Fifteen Positions of Contact: A Nanobody Meets an HD/PDEase Domain

The target is an HD/PDEase domain-containing protein from Coprococcus, possibly one domain of a longer chain: MADMTLGKGVDDMVGPDVQVSERIQQAMDMAKAFHEGQMRRGNGGMKPYYDEHILGVYNILREECGITDEDILITALLHDTVEDTECTLDDIESAFGADIREQVRLLTRIQGEPFSVYARRLFSQGSYQTVIVKLADRLHNLRTIVYMPDVRWIQKKIKQSYTDILNPLPEAMRRIDGRYNEQIYMLADKIEEQILEVQRALNLKHS
The binder is a nanobody of 113 residues, and this is where it began: EVQLVESGGGVVQPGGSLRLSCVASRIIFSQRSFAWYRQTPGNQRDWLATIYKSGRTVYADSVKGRFTVSRDNAKNTVYLQMNSLRPEDTALYYCRDLRGGYWGQGTLVTVSS

In silico complex, binder last:
Amino acid sequence: MADMTLGKGVDDMVGPDVQVSERIQQAMDMAKAFHEGQMRRGNGGMKPYYDEHILGVYNILREECGITDEDILITALLHDTVEDTECTLDDIESAFGADIREQVRLLTRIQGEPFSVYARRLFSQGSYQTVIVKLADRLHNLRTIVYMPDVRWIQKKIKQSYTDILNPLPEAMRRIDGRYNEQIYMLADKIEEQILEVQRALNLKHS
Amino acid sequence: EVQLVESGGGVVQPGGSLRLSCVASRIIFSQRSFAWYRQTPGNQRDWLATIYKSGRTVYADSVKGRFTVSRDNAKNTVYLQMNSLRPEDTALYYCRDLRGGYWGQGTLVTVSS
């Protein structure tokens, strides 16, 4: 088993008592390595991007949705590597195969592309794996959005969540394999609940 | 599978310099990105620097200006030039292949008077 730690420490990408497969550990290691040096605003200030966002999305899928499907979990771990790092789709395919490469490709917004165009491509072409990862990604972003200082930007992301993610979701669900429909509905509900929490927090902050 | 061998560690005085090497095999080296890490006893590995396949580099704040990562594709080798060394730089140094997650055995650097 390949282990990033040569000392006596616990792997900081996984909790003390959690064991993951070699495939998932490989994806965690790859995502962490490519995201090194990247920071993201979180509770209490700036946090390493991998720890704050990448693991955040992974934990929503694994802990809240109960997902054990490794291809979904690996896709979640790698979903920002091509968008935010010099990791390439060829790197993804070499390590994890063409199917995961395609899911990551669909989750990758092209630089300068309007979000609506990106979302339309994702929801028209994505598998259940792509869709569920995007929903978990959006939920995590909405849970951490209150740490952003720009209220106009937050309101834009709320509108985007309805228009480009929740509204097209029913049509996408008619097209894709339904094996995770329950989890997809749960994530959509959590996104709506979180939007209400964000709006409530904004009203208190600015009333 | 990727094999990585670090070398060049040793004992140096504060303010001194060392150059570490990491020779990689069983890969197409020019298509891979690499990073250097270090580890002190009882602690997690700390990221120091990344060199991408493009040649672009990124550094941790703790070493910026003192350490330089470079690569020689003809020799399948990544280097870490360490200048202005401090006792705090005493550690086991590792290189890592970003795609495959492979690590070398490490090379020990001791900075002491």

Residues in both chains are counted straight along the sequence shown, not by an antibody numbering scheme. The site on the target combines helix and loop. Its helices supply Asp29, Met30, Ala33, Phe34, Asp91, Ser94 and Ala95; its loops supply Glu36, Gly37, Glu86 and Thr88. So it offers a greasy patch around Met30, Ala33 and Phe34, ringed by acids.

In the starting model, the binder's framework residues Tyr37 and Trp47 met target Glu36, and Arg45 reached the backbone of target Met4. In CDR2, Tyr52 packed on Phe34 and Glu86, Lys53 paired with Asp91 and hydrogen-bonded to Thr88, and Ser54 and Arg56 both engaged Glu86. In CDR3, Arg96 met Asp29, Leu98 packed on Ala33 and Phe34, and Arg99 met Asp91 and Ser94. All of these structures, and every gain or loss that follows, were computed, not measured. The starting design was the first incumbent.

The first variant carried two CDR3 mutations, p.Arg99Leu and p.Gly100Asp. Arg99 had made a salt bridge with target Asp91 and a hydrogen bond to Ser94; Gly100 had no steady contact. On this prediction, the pair would make binding stronger, and the variant became the incumbent. The pose shifted, Leu99 packed on Met30, Phe34 and Asp91, and Arg56 now packed on Glu86 as well. Leucine probably suited the greasy patch better than a charged side chain did, though the two mutations were not separated.

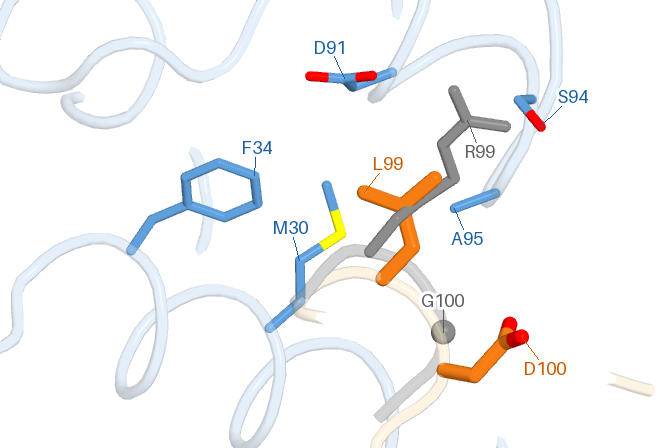
p.Arg99Leu and p.Gly100Asp near target Met30, Phe34, Asp91, Ser94 and Ala95, with the old side chains in gray, the new ones in orange and the target in blue. The close-ups each come from a single predicted structure, whose polar contacts are dashed; some don't hold up in repeat predictions, and the text doesn't count them.

The next variant combined p.Gln31Glu in CDR1 with p.Arg96Lys in CDR3. In the incumbent, Gln31 only grazed target Asp91, and Arg96 made only slight contact with Asp29. The double change was predicted to hurt binding badly, so the incumbent stayed. The model gave no trustworthy placement, so new contacts cannot be read, and the pair alone cannot say which mutation was at fault.

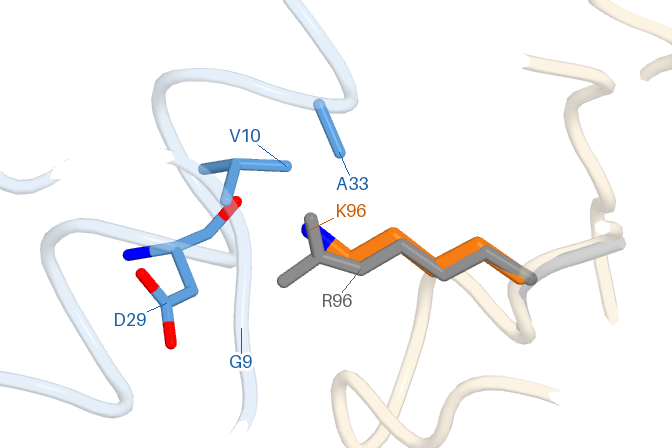
p.Arg96Lys laid onto the earlier design's pose, near target Gly9, Val10, Asp29 and Ala33.

Then came p.Leu99Val with p.Tyr102Asn, both in CDR3. Leu99 was packing on target Met30, Phe34 and Asp91, while Tyr102 had no steady contact with the target. Predicted engagement of the target by this variant waned sharply, and the incumbent was kept. Again no reliable pose emerged. Valine is still greasy but smaller, so it may have filled the patch less well; the loss of Tyr102 could equally be to blame.

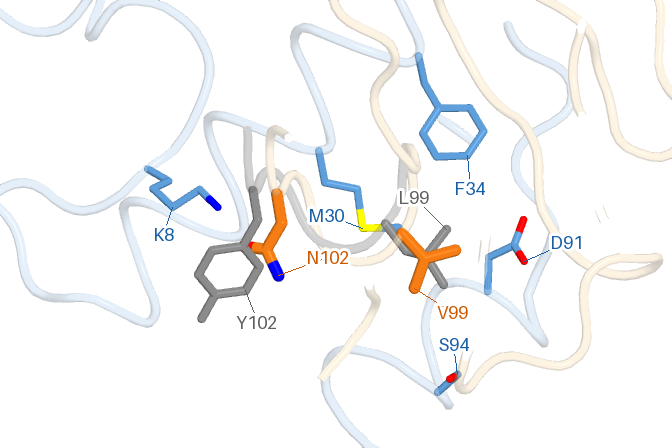
p.Leu99Val laid onto the earlier design's pose, near target Lys8, Met30, Phe34, Asp91 and Ser94.

p.Arg96Lys was also tried by itself, again replacing an arginine that only lightly met target Asp29. With it introduced, the predicted affinity of the binder for the target fell a long way, and the incumbent held. The pose shifted, and Lys96 actually formed a salt bridge with Asp29. The contacts therefore do not explain the result: a gained charge pair came with a much poorer prediction.

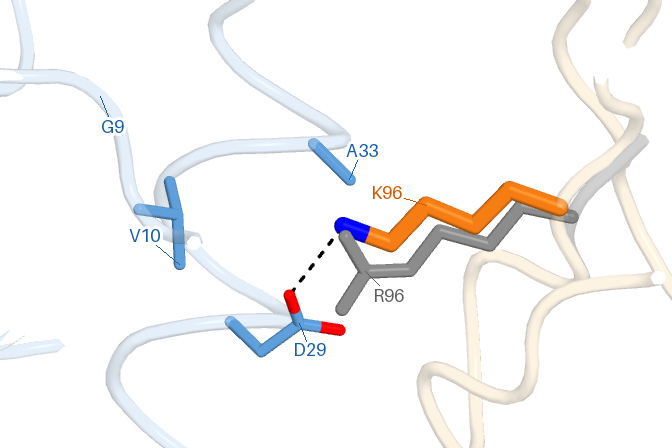
p.Arg96Lys near target Gly9, Val10, Asp29 and Ala33.

p.Gln31Glu had its own turn too, at the CDR1 position grazing target Asp91. Its status: predicted affinity much diminished versus the incumbent, which stayed in place. Glu31 still only brushed Asp91. The pose shifted, Tyr52 gained a hydrogen bond to the backbone of Phe34, and Tyr37 lost its hydrogen bond to Glu36. One possible reason is charge, since this put another acid near Asp91 in a binder already carrying Asp100.

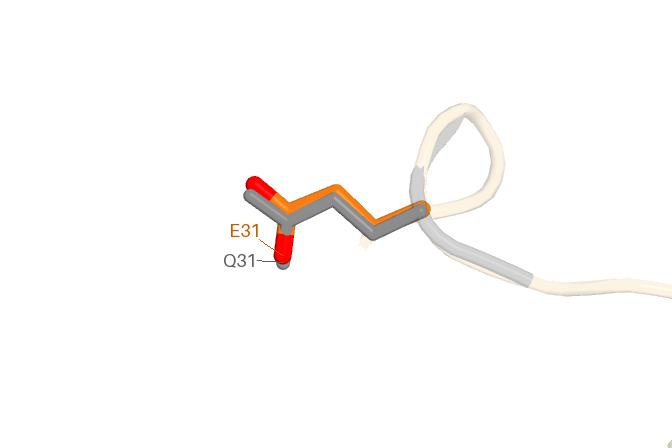
p.Gln31Glu in CDR1, with no target residue close enough to be drawn.

The next mutation was p.Lys53Asn in CDR2. Lys53 made a salt bridge with target Asp91 and both packed on and hydrogen-bonded to Thr88. On this prediction, p.Lys53Asn would make binding far weaker, and the incumbent remained. No dependable pose came back. Asparagine is shorter and uncharged, so it could not replace the charge pairing with Asp91, which is the likely reason.

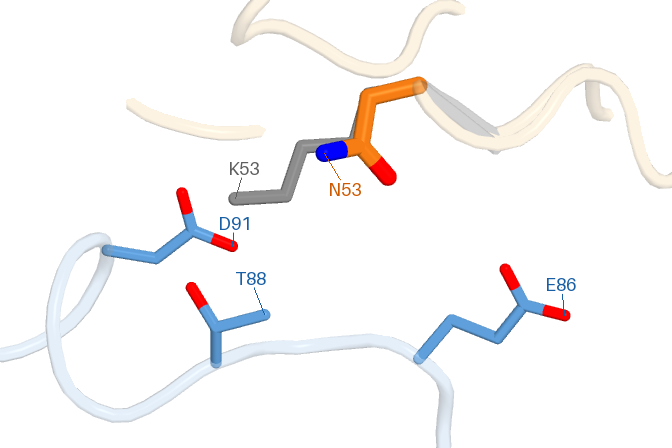
p.Lys53Asn laid onto the earlier design's pose, near target Glu86, Thr88 and Asp91.

Position 53 came up again in a variant pairing p.Lys53Leu with p.Tyr102Trp. The lysine had the same contacts with Asp91 and Thr88, and Tyr102 still had no steady one. The combined change was predicted to hurt binding severely, and the incumbent went forward untouched. The model could not place the variant with confidence. Leucine, too, lacks the positive charge that Asp91 appears to call for, but the tryptophan may have contributed.

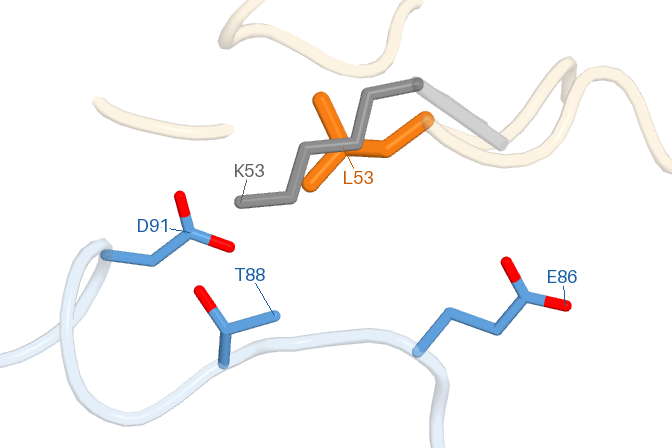
p.Lys53Leu laid onto the earlier design's pose, near target Glu86, Thr88 and Asp91.

Another CDR3 pair followed, p.Arg96Glu and p.Leu99His. Arg96 lay lightly against target Asp29, and Leu99 packed on Met30, Phe34 and Asp91. Predicted engagement by this variant dropped steeply, and the incumbent survived. There was no credible pose to inspect. Glutamate would bring a negative charge toward Asp29, which is a plausible cause, but the swap to a more polar histidine cannot be cleared.

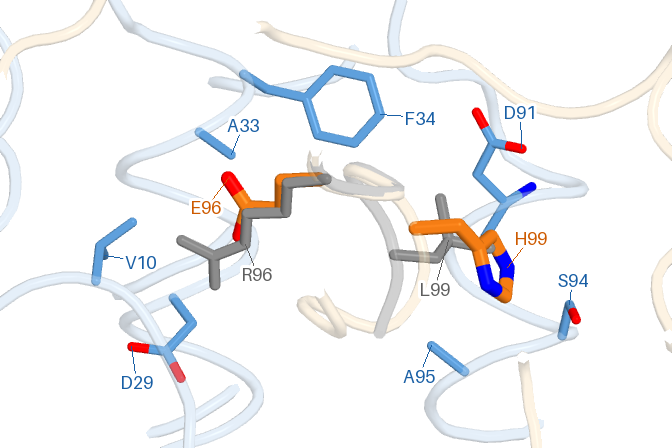
p.Arg96Glu and p.Leu99His laid onto the earlier design's pose, near target Val10, Asp29, Ala33, Phe34, Asp91, Ser94 and Ala95.

p.Tyr102Phe then tested Tyr102 alone, removing just a hydroxyl from a residue with no steady target contact. With it introduced, predicted affinity for the target fell heavily, and the incumbent was retained. The pose was not reliable. Target contacts offer no explanation; perhaps the hydroxyl matters within the binder itself, but that is only a guess.

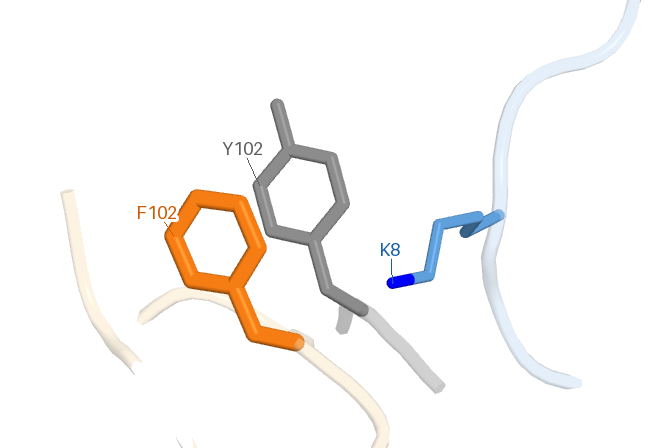
p.Tyr102Phe laid onto the earlier design's pose, near target Lys8.

The next variant brought back p.Gln31Glu, this time with p.Asp100Gly, which restored the original glycine. Gln31 grazed target Asp91, and Asp100 had no steady contact. The status of the pair: predicted affinity improved over the incumbent, so this variant took its place. Glu31 still only skimmed Asp91, but the pose shifted and Arg96 now packed on Asp29. Removing one acid may have made the other tolerable. Since p.Asp100Gly was never tried alone, its share is unknown.

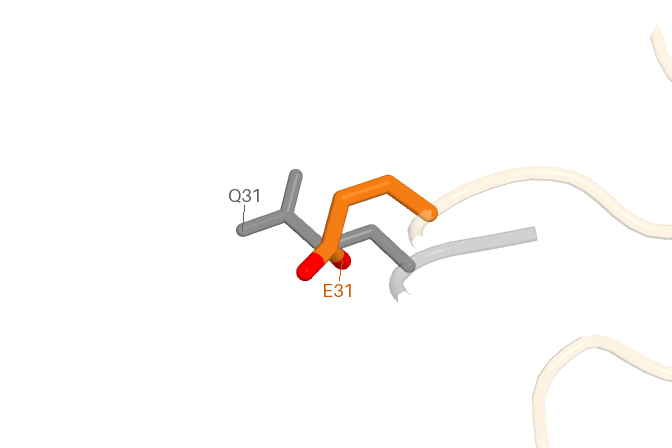
p.Gln31Glu in CDR1, with no target residue close enough to be drawn.

On that new background came p.Arg96Tyr. Arg96 was now packing on target Asp29 and forming a salt bridge with it. On this prediction, p.Arg96Tyr would make binding stronger, and it became the incumbent. Tyr96 packed on Ala33 instead, the pose shifted, and Leu99 lost its packing on Phe34. An aromatic ring against the greasy patch may have been worth more than the charge pair it replaced.

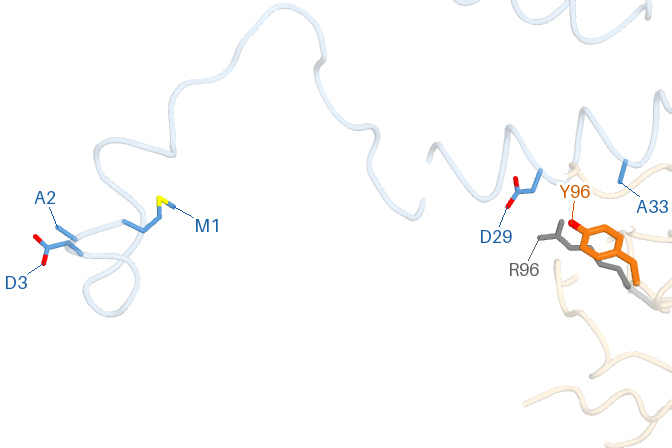
p.Arg96Tyr near target Met1, Ala2, Asp3, Asp29 and Ala33.

p.Leu98Ser was next. Leu98 had packed on target Ala33 and Phe34 since the start. The change was predicted to hurt binding very substantially, leaving the incumbent as it was. No firm pose resulted. Serine is small and polar, so it probably left the greasy surface of Ala33 and Phe34 poorly covered.

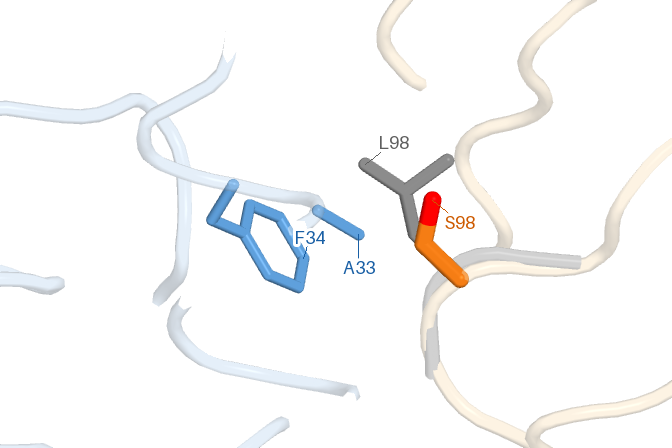
p.Leu98Ser laid onto the earlier design's pose, near target Ala33 and Phe34.

Position 98 returned in a double variant, p.Tyr52Leu with p.Leu98Arg. Tyr52 packed on target Phe34 and Glu86 and hydrogen-bonded to the backbone of Phe34; Leu98 covered Ala33 and Phe34. Predicted engagement of the target collapsed, and the incumbent stood. The binder was modelled in a different place, with Leu52 on target Leu196 and Arg98 on Leu166 and Glu192, forming salt bridges with Asp189 and Glu192. Arginine's charge may have drawn it toward those acids, although losing Tyr52 could also have loosened the original fit.

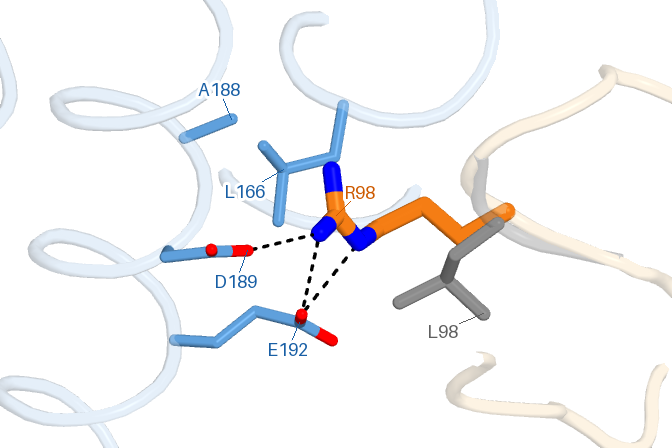
p.Leu98Arg in the new pose with the old binder laid onto it, near target Leu166, Ala188, Asp189 and Glu192.

Two CDR2 mutations followed together, p.Tyr52Asn and p.Arg56Leu. Tyr52 had the contacts just described, and Arg56 packed on target Glu86 and made a salt bridge with it. With both introduced, predicted affinity fell drastically, and the incumbent was kept. The modelled binder again sat elsewhere, with Asn52 and Leu56 both on Leu196. The pair gave up an aromatic ring and a positive charge, either of which may have helped anchor the original pose.

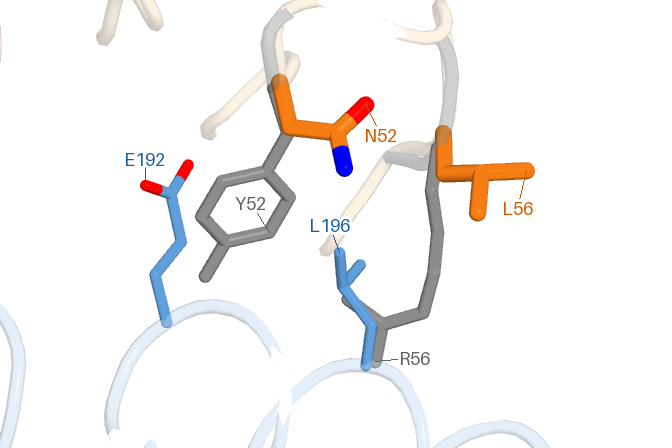
p.Tyr52Asn and p.Arg56Leu in the new pose with the old binder laid onto it, near target Glu192 and Leu196.

The last variant joined p.Ser54Gln in CDR2 to p.Leu99Gln in CDR3. Ser54 hydrogen-bonded to target Glu86, and Leu99 packed on Met30 and Asp91. Its status: predicted affinity greatly diminished versus the incumbent, which was retained. No pose could be trusted. Glutamine is polar where Leu99 had been greasy, and bulkier than Ser54, so either swap could be responsible.

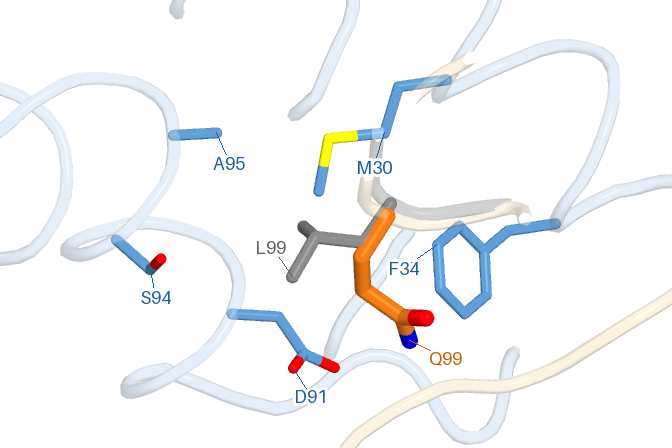
p.Leu99Gln laid onto the earlier design's pose, near target Met30, Phe34, Asp91, Ser94 and Ala95.

The overall best was therefore the variant that gained p.Arg96Tyr. Against the starting design it carries p.Gln31Glu, p.Arg96Tyr and p.Arg99Leu, with Gly100 back in place, and it is predicted to bind far more strongly: EVQLVESGGGVVQPGGSLRLSCVASRIIFSERSFAWYRQTPGNQRDWLATIYKSGRTVYADSVKGRFTVSRDNAKNTVYLQMNSLRPEDTALYYCYDLLGGYWGQGTLVTVSS

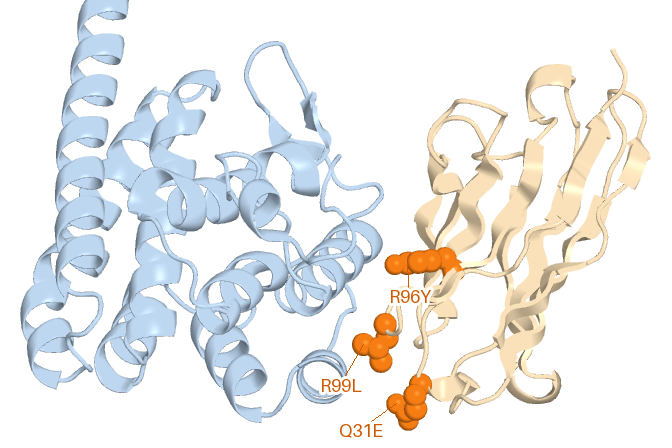
The whole final complex, with the target in pale blue, the binder in pale orange and the side chains that differ from the start as orange spheres.

What, then, does this target want from a binder? For the greasy patch, the predictions favor leucine at 98 and 99 and an aromatic tyrosine at 96. Serine at 98 failed alone; at 99, valine, histidine and glutamine failed only in company, so the case there is less clean. At 96, lysine failed alone even with a salt bridge to Asp29, so charge pairing there is no guarantee.

For the acidic rim, the predictions favor a positive charge at 53, facing Asp91, and probably at 56, facing Glu86. They also favor keeping Tyr52 and Ser54, though 52, 54 and 56 were tested only in pairs. Tyr37 and Trp47, which meet Glu36, were never varied. Tyr102 is best left alone despite lacking a steady target contact. Glu31 looked acceptable with Gly100 but not with Asp100, so those two positions should be judged together. Above all, the predictions advise against putting polar side chains on the greasy patch or removing the positive charge that faces Asp91.